The target is the RNA polymerase-binding transcription factor DksA from Pseudomonadota: MVAIDNYIPSESEEYMCEKHLEYFRDKLQNWKEEIISNSKLTLENLQEKNSFPDDTDRASNETDRSIELRARDRQRKLISKIDKALKSIEDGEYGYCEETGDPIGLARLEARPTATLSVEAQERHERNEKIYRFK

The starting binder is a nanobody, numbered sequentially along its chain: DVQLVESGGGLVQPGGSLRLSCAASGFNAVYYALGWFRQAPGKEREFIGAINWFFGSTYYEVSEKGRFTISRDNSKNTLYLQMNSLRPEDTAVYYCAAGELIGEEWEPAYWGQGTLVTVSS

Folding the sequences together gives this model.
């Protein structure tokens, strides 16, 4: 069959038609695979480094381990959000705001395919500190 | 370690254009965003917009009118800010920022030194 690899969701198509859902499913799956692959490489590199028997390397090693654990926690949180989005595709709910039921929008989902809230709902969750929400 | 170096600031006349660059290194493209802020004299630091580095998608502060465009060169790990139709109120120090993007939240953790843009005749 002729290639469809260049497909990009368009507003001329019905919102969350099968093409849209397939597009976002592939996008989410590719992202998840990249996160997992990146995590596996980091672990292998640290394990090779940790085979050195030098006491000086032990203190540096403990710092590296702490950094690794925080990175793995962040990766796991992101994978969880990806899995939630993939499940919502399966359940027929993907692309609509959890609070209002309004469309999230193709542009927002292109940049943030794990989004669960419309821009309006998201603005109510803004924090005073160094957290910026992609709108 | 993430390192960010801005360049391209300078003096420009009202109505002019300027492109800022941010050379970036040491970040994980899979879950990082890079973006631009500015701080005018006597004012709070203001978010302009950011790029999700894995997807290359851009977001802008809602109040921006489309005079500014964020882009990147992935092969050079360089973030850009194209500013058009500049006005005196755009005078500020412009900062590149980087941080992890977790879910719908971005917490910039790394900052460049800033580059000054002055819009004046």
């Amino acid at each position: 069959m002729v290639a469809i690899d260049n497909y990009i969701p368009s507003e001329s198509e019905e919102y969350m038609c099968e093409k849209h859902l397939e597009y976002f499913r592939d996008k989410l799956q590719n992202w998840k695979e990249e996160i997992i692959s990146n995590s596996k490489l980091t672990l292998e590199n640290l394990q090779e480094k940790n085979s050195f028997p030098d006491d000086t390397d032990r203190a540096s090693n403990e710092t590296d381990r702490s950094i690794e654990l925080r990175a793995r926690d962040r990766q796991r949180k992101l994978i969880s959000k990806i899995d939630k989005a993939l499940k919502s595709i399966e359940d027929g709910e993907y692309g609509y705001c959890e609070e209002t039921g309004d469309p999230i929008g193709l542009a927002r989902l292109e940049a943030r395919p794990t989004a669960t809230l419309s821009v309006e709902a998201q603005e109510r969750h803004e924090r005073n500190e160094k957290i910026y929400r992609f709108k | 370690d993430v390192q960010l170096v801005e360049s391209g600031g300078g003096l420009v006349q009202p109505g002019g254009s300027l492109r800022l660059s941010c050379a970036a290194s040491g970040f994980n493209a899979v879950y990082y965003a890079l973006g631009w802020f500015r701080q005018a004299p006597g004012k709070e630091r203001e978010f302009i917009g950011a790029i999700n580095w894995f997807f290359g998608s851009t977001y802008y502060e809602v109040s921006e009118k489309g005079r500014f465009t964020i882009s990147r060169d992935n092969s050079k790990n360089t973030l850009y800010l194209q500013m058009n139709s500049l006005r005196p109120e755009d005078t500020a120090v412009y900062y590149c920022a980087a941080g992890e993007l977790i879910g719908e939240e971005w917490e910039p953790a790394y900052w460049g030194q800033g580059t000054l843009v002055t819009v004046s005749s």

All structures and binding effects here are computed predictions, plausible but unmeasured.

## Trial 1

Would glutamine in place of the binder's Phe54, in CDR2, be a gain or a loss for binding?

Prediction: A loss. Phe54 rests against target Trp31 and Glu34, whereas the variant cannot be placed reliably. A flexible amide probably substitutes poorly for the ring. The starting design remains the current lead.

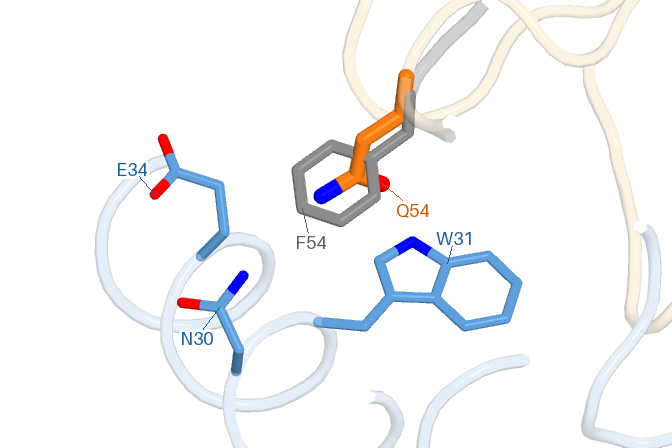
Glutamine (orange) in place of Phe54 (gray), overlaid on the earlier pose, with target Asn30, Trp31 and Glu34 (blue). The close-ups each come from a single predicted structure, whose polar contacts are dashed; the discussion ignores those that don't recur across predictions.

## Trial 2

Would aspartate in place of Val30 (CDR1) and arginine in place of Glu100 (CDR3) strengthen the binder's grip?

Prediction: No, the grip weakens. Val30 touches target Glu34, Ile35 and Asn38, and Glu100 pairs with target Arg74. No dependable pose emerges. Either edit could bring like charges together, so neither can be singled out.

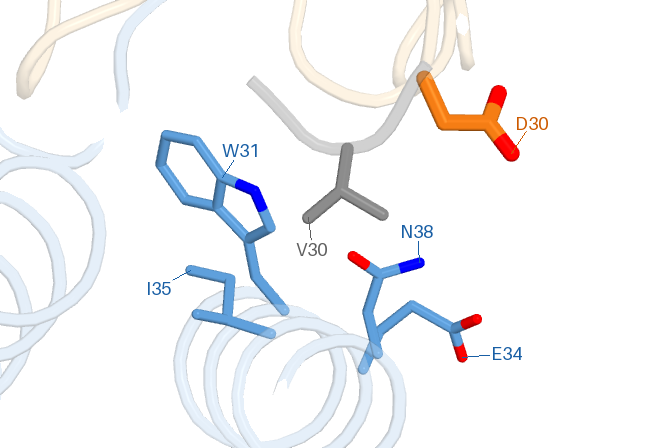
Aspartate in place of Val30, overlaid on the earlier pose, with target Trp31, Glu34, Ile35 and Asn38.

## Trial 3

How would glutamine in place of Val30 change the binder's engagement?

Prediction: It weakens engagement. The variant's position is uncertain, but the patch around target Ile35 plausibly prefers valine's hydrocarbon to a polar group.

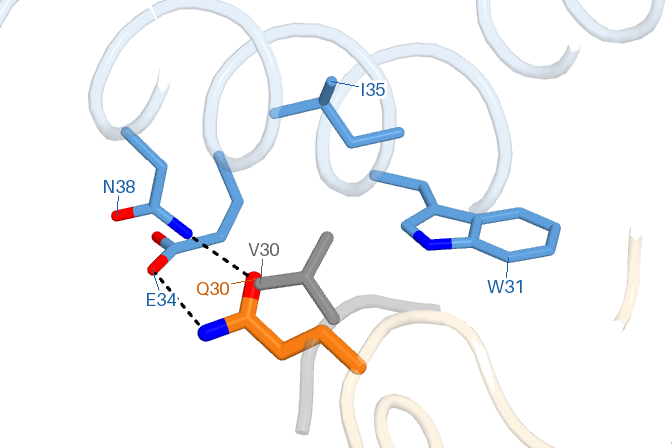
Glutamine in place of Val30, with target Trp31, Glu34, Ile35 and Asn38.

## Trial 4

Which way does affinity move with tyrosine in place of both Phe55 (CDR2) and Glu105 (CDR3)?

Prediction: Downward. Phe55 lies against target Lys27, Trp31 and Pro113, and Glu105 forms a salt bridge with target Arg133. The new contacts are unresolved; the added hydroxyl at 55 or the missing charge at 105 could be responsible.

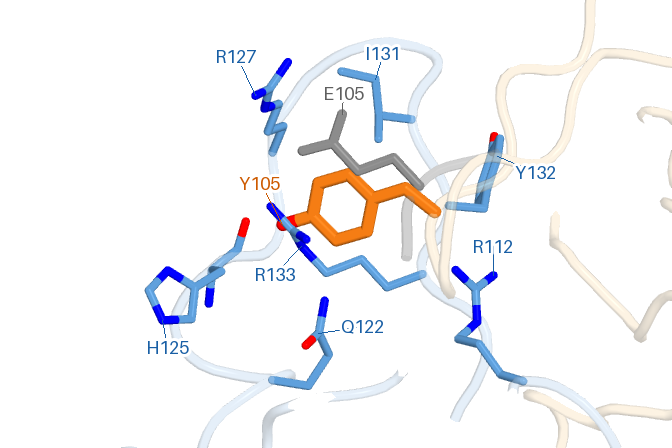
Tyrosine in place of Glu105, overlaid on the earlier pose, with target residues including Arg112, Tyr132 and Arg133.

## Trial 5

Is proline in place of Tyr31, in CDR1, positive, negative or null for affinity?

Prediction: Negative, most likely. Tyr31 leans on target Gln75, and the variant finds no convincing fit. Proline removes the aromatic ring and restricts the backbone, either of which may matter.

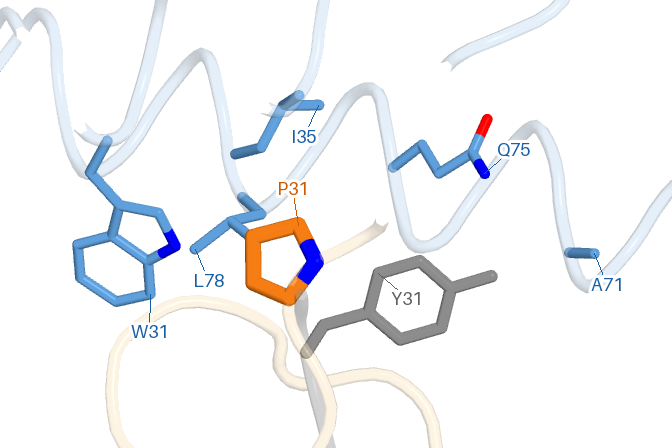
Proline in place of Tyr31, with target Trp31, Ile35, Gln75 and Leu78.

## Trial 6

Would glutamine in place of Gly103, in CDR3, be a gain or a loss for binding?

Prediction: A gain. Glycine grazes target Leu78, Lys81, Arg112 and Thr114, while glutamine only brushes Lys81, so local contacts explain little. The benefit may come from a shift in pose: binder Tyr31 meets target Leu78, binder Leu101 meets target Trp31, and binder Ser57 trades target Ala111 for Glu110. This becomes the current lead.

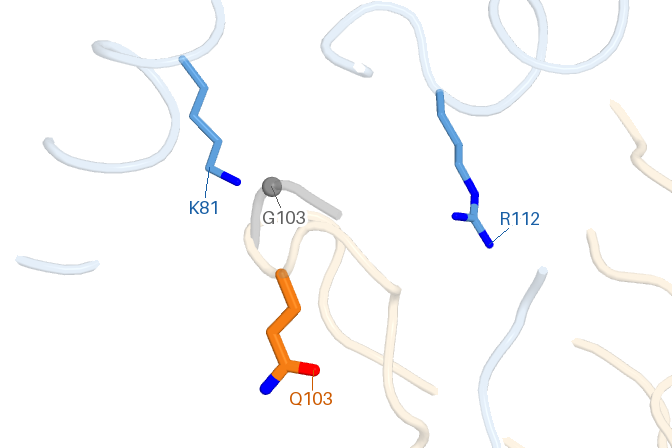
Glutamine in place of Gly103, with target Lys81 and Arg112.

## Trial 7

Would leucine in place of Phe55 (CDR2) and tyrosine in place of Leu101 (CDR3) strengthen the grip?

Prediction: No, it weakens greatly. Both original residues contact target Trp31, and the variant has no trustworthy pose. Shape may matter as much as hydrophobicity around that ring, though the two effects cannot be separated.

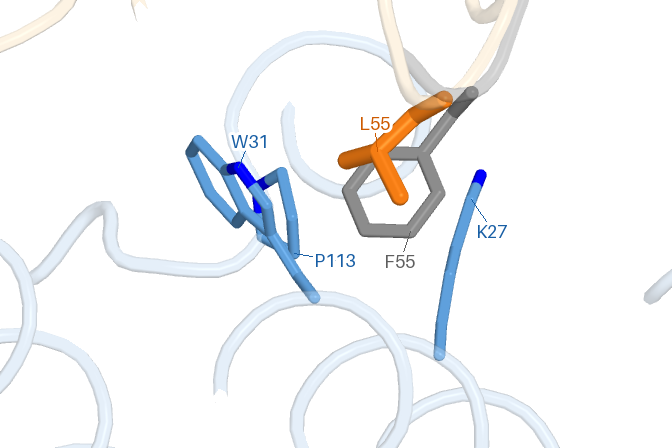
Leucine in place of Phe55, with target Lys27, Trp31 and Pro113.

## Trial 8

How would leucine in place of Val30 (CDR1) and aspartate in place of Gly99 (CDR3) change engagement?

Prediction: They strengthen it. Leu30 keeps the backbone hydrogen bond to target Trp31 and the packing against Glu34 and Ile35, and reaches Asn38, which valine no longer does. Where glycine has no steady partner, Asp99 forms a salt bridge with target Arg112, although binder Glu100 loses its bridge to target Arg74. Either edit may supply the gain, and both enter the current lead.

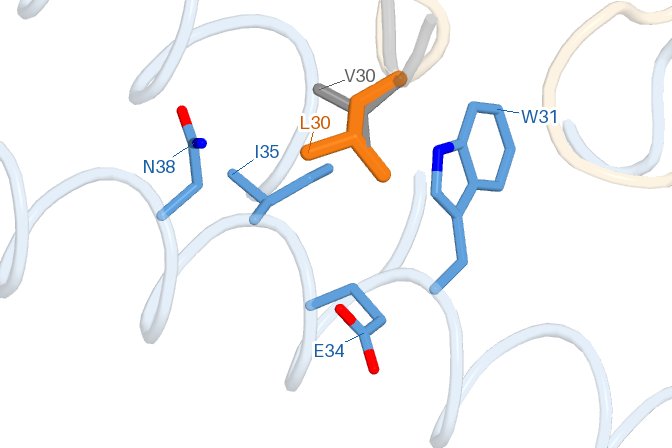
Leucine in place of Val30, with target Trp31, Glu34, Ile35 and Asn38.

## Trial 9

Which way does affinity move with tyrosine in place of Phe54 and glutamate in place of Phe55, both in CDR2?

Prediction: Sharply downward. Tyr54 preserves the contacts with target Trp31 and Glu34. Glu55 gains a salt bridge to target Lys27 but leaves Trp31. Lost aromatic packing seems the likelier cause, although neither edit is tested alone.

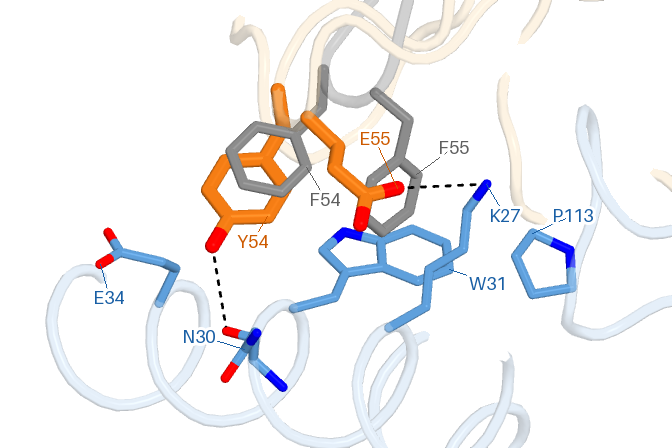
Tyrosine in place of Phe54 and glutamate in place of Phe55, with target Lys27, Trp31, Glu34 and Pro113.

## Trial 10

Is methionine in place of Asp99, in CDR3, positive, negative or null for affinity?

Prediction: Positive, most likely. The salt bridge to target Arg112 gives way to a glancing contact, so the benefit is probably indirect. Binder Phe55 regains target Pro113, binder Trp106 meets target Ala111, and the backbone of binder Glu105 bonds to target Arg112. Met99 joins the current lead.

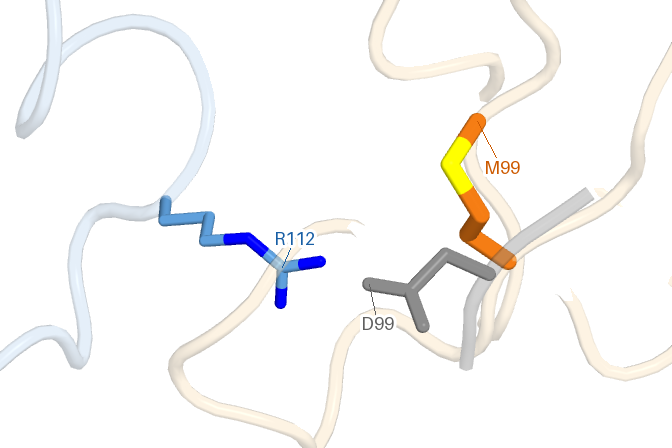
Methionine in place of Asp99, with target Arg112.

## Trial 11

Would leucine in place of Tyr59 (CDR2) and tryptophan in place of Ile102 (CDR3) be a gain or a loss?

Prediction: Neither one. Leu59 covers target Ala107 and Arg108 as tyrosine does. Trp102 retains target Lys77 and Leu78 and exchanges Lys81 for Arg74, while some CDR3 backbone bonds to target Arg112 disappear. The changes may offset each other, and the current lead stands.

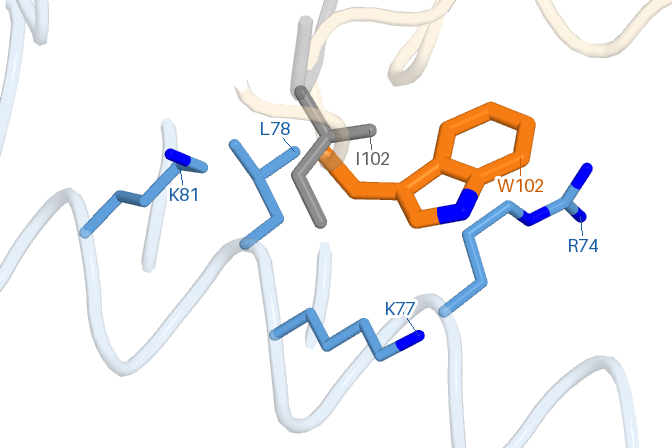
Tryptophan in place of Ile102, with target Arg74, Lys77, Leu78 and Lys81.

## Trial 12

Would phenylalanine in place of Trp106, in CDR3, strengthen the grip?

Prediction: No, it weakens the grip. Tryptophan sits against target Ala111 and Arg112; phenylalanine instead meets target Val119, its backbone bonding to Glu126. Binder Phe55 also loses target Pro113, suggesting that the larger ring helps seat the binder on this loop.

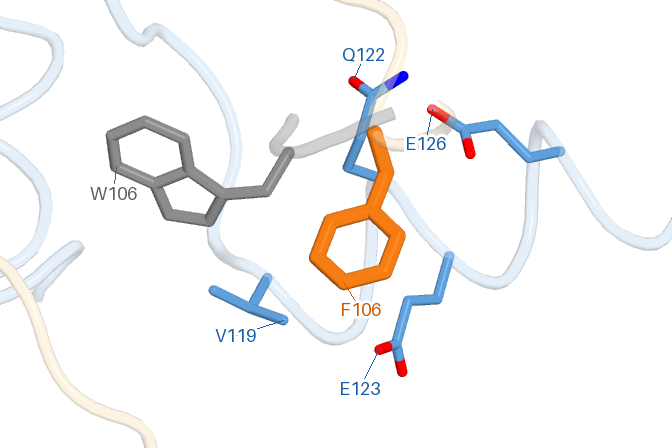
Phenylalanine in place of Trp106, the earlier binder overlaid on the new pose, with target Val119, Gln122, Glu123 and Glu126.

## Trial 13

How would aspartate in place of Glu104, in CDR3, change engagement?

Prediction: It leaves engagement about the same. The shorter acid gives up target Ala115, Thr116 and Gln122 and moves its salt bridge from target Arg108 to Lys81, keeping the backbone bond to Arg108. The new pairing may compensate. The current lead retains Glu104.

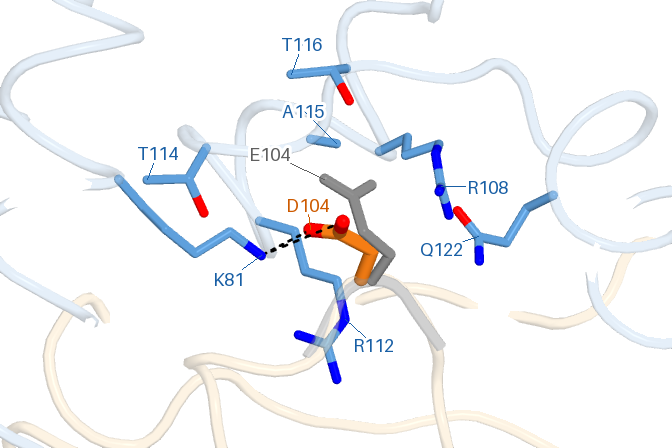
Aspartate in place of Glu104, with target Lys81, Arg108, Ala115, Thr116 and Gln122.

## Trial 14

Which way does affinity move with histidine in place of Phe55 (CDR2) and tyrosine in place of Met99 (CDR3)?

Prediction: Steeply downward. His55 keeps target Lys27 and Trp31 and bonds to the Lys27 backbone, but loses Pro113. Tyr99, like methionine, only skims target Arg112. The more polar ring at 55 may be costly, or the bulk at 99 may disturb CDR3, which loses backbone bonds to target Arg108 and Arg112.

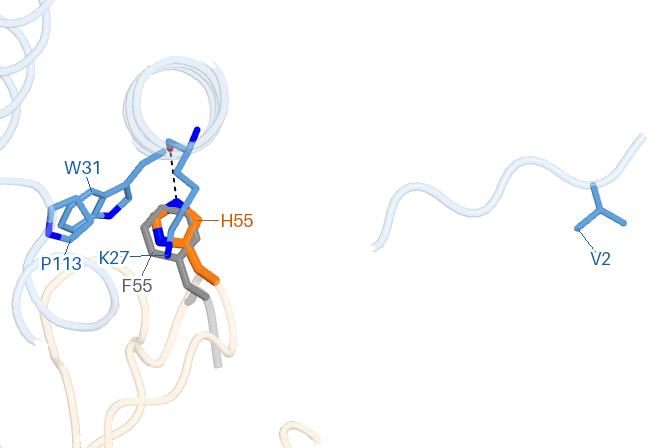
Histidine in place of Phe55, with target Val2, Lys27, Trp31 and Pro113.

## Trial 15

Is methionine in place of Leu101, in CDR3, positive, negative or null for affinity?

Prediction: Null, most likely. Both hydrophobic side chains touch target Trp31, and methionine exchanges a backbone bond to target Arg112 for packing against it. Either seems adequate, and the current lead keeps leucine.

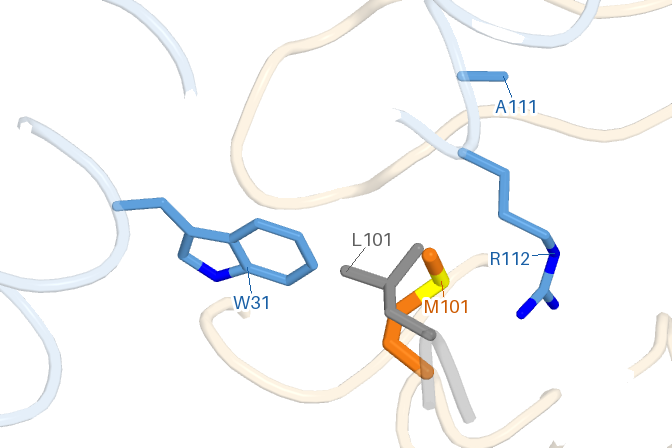
Methionine in place of Leu101, with target Trp31, Ala111 and Arg112.

## What the target wants

The best design carries leucine in place of Val30, methionine in place of Gly99 and glutamine in place of Gly103. It is predicted to bind far better than the start, with moderate confidence in the modelled interface.

Its sequence is: DVQLVESGGGLVQPGGSLRLSCAASGFNALYYALGWFRQAPGKEREFIGAINWFFGSTYYEVSEKGRFTISRDNSKNTLYLQMNSLRPEDTAVYYCAAMELIQEEWEPAYWGQGTLVTVSS

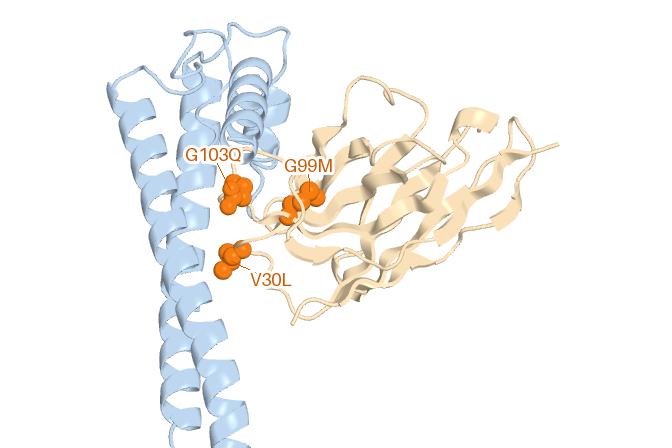
The final complex, with the target pale blue, the binder pale orange and side chains that differ from the start as orange spheres.

The predictions favor hydrophobic binder residues around target Trp31: leucine at 30, phenylalanine at 54 and 55, and leucine or methionine at 101. They also favor binder Tyr31 against the helix bearing target Gln75, and binder Trp106 against target Ala111 and Arg112. CDR3 holds that arginine largely through its backbone, with Met99 and Gln103 apparently helping through the overall fit. Binder position 104 accepts either acid, and 59 and 102 tolerate the hydrophobic pair tried.

The predictions argue against polar residues at binder position 30, proline at 31, glutamine at 54 and a smaller ring at 106. Every variant replacing Phe55 fares worse, though always alongside a second edit, so that ring is best kept.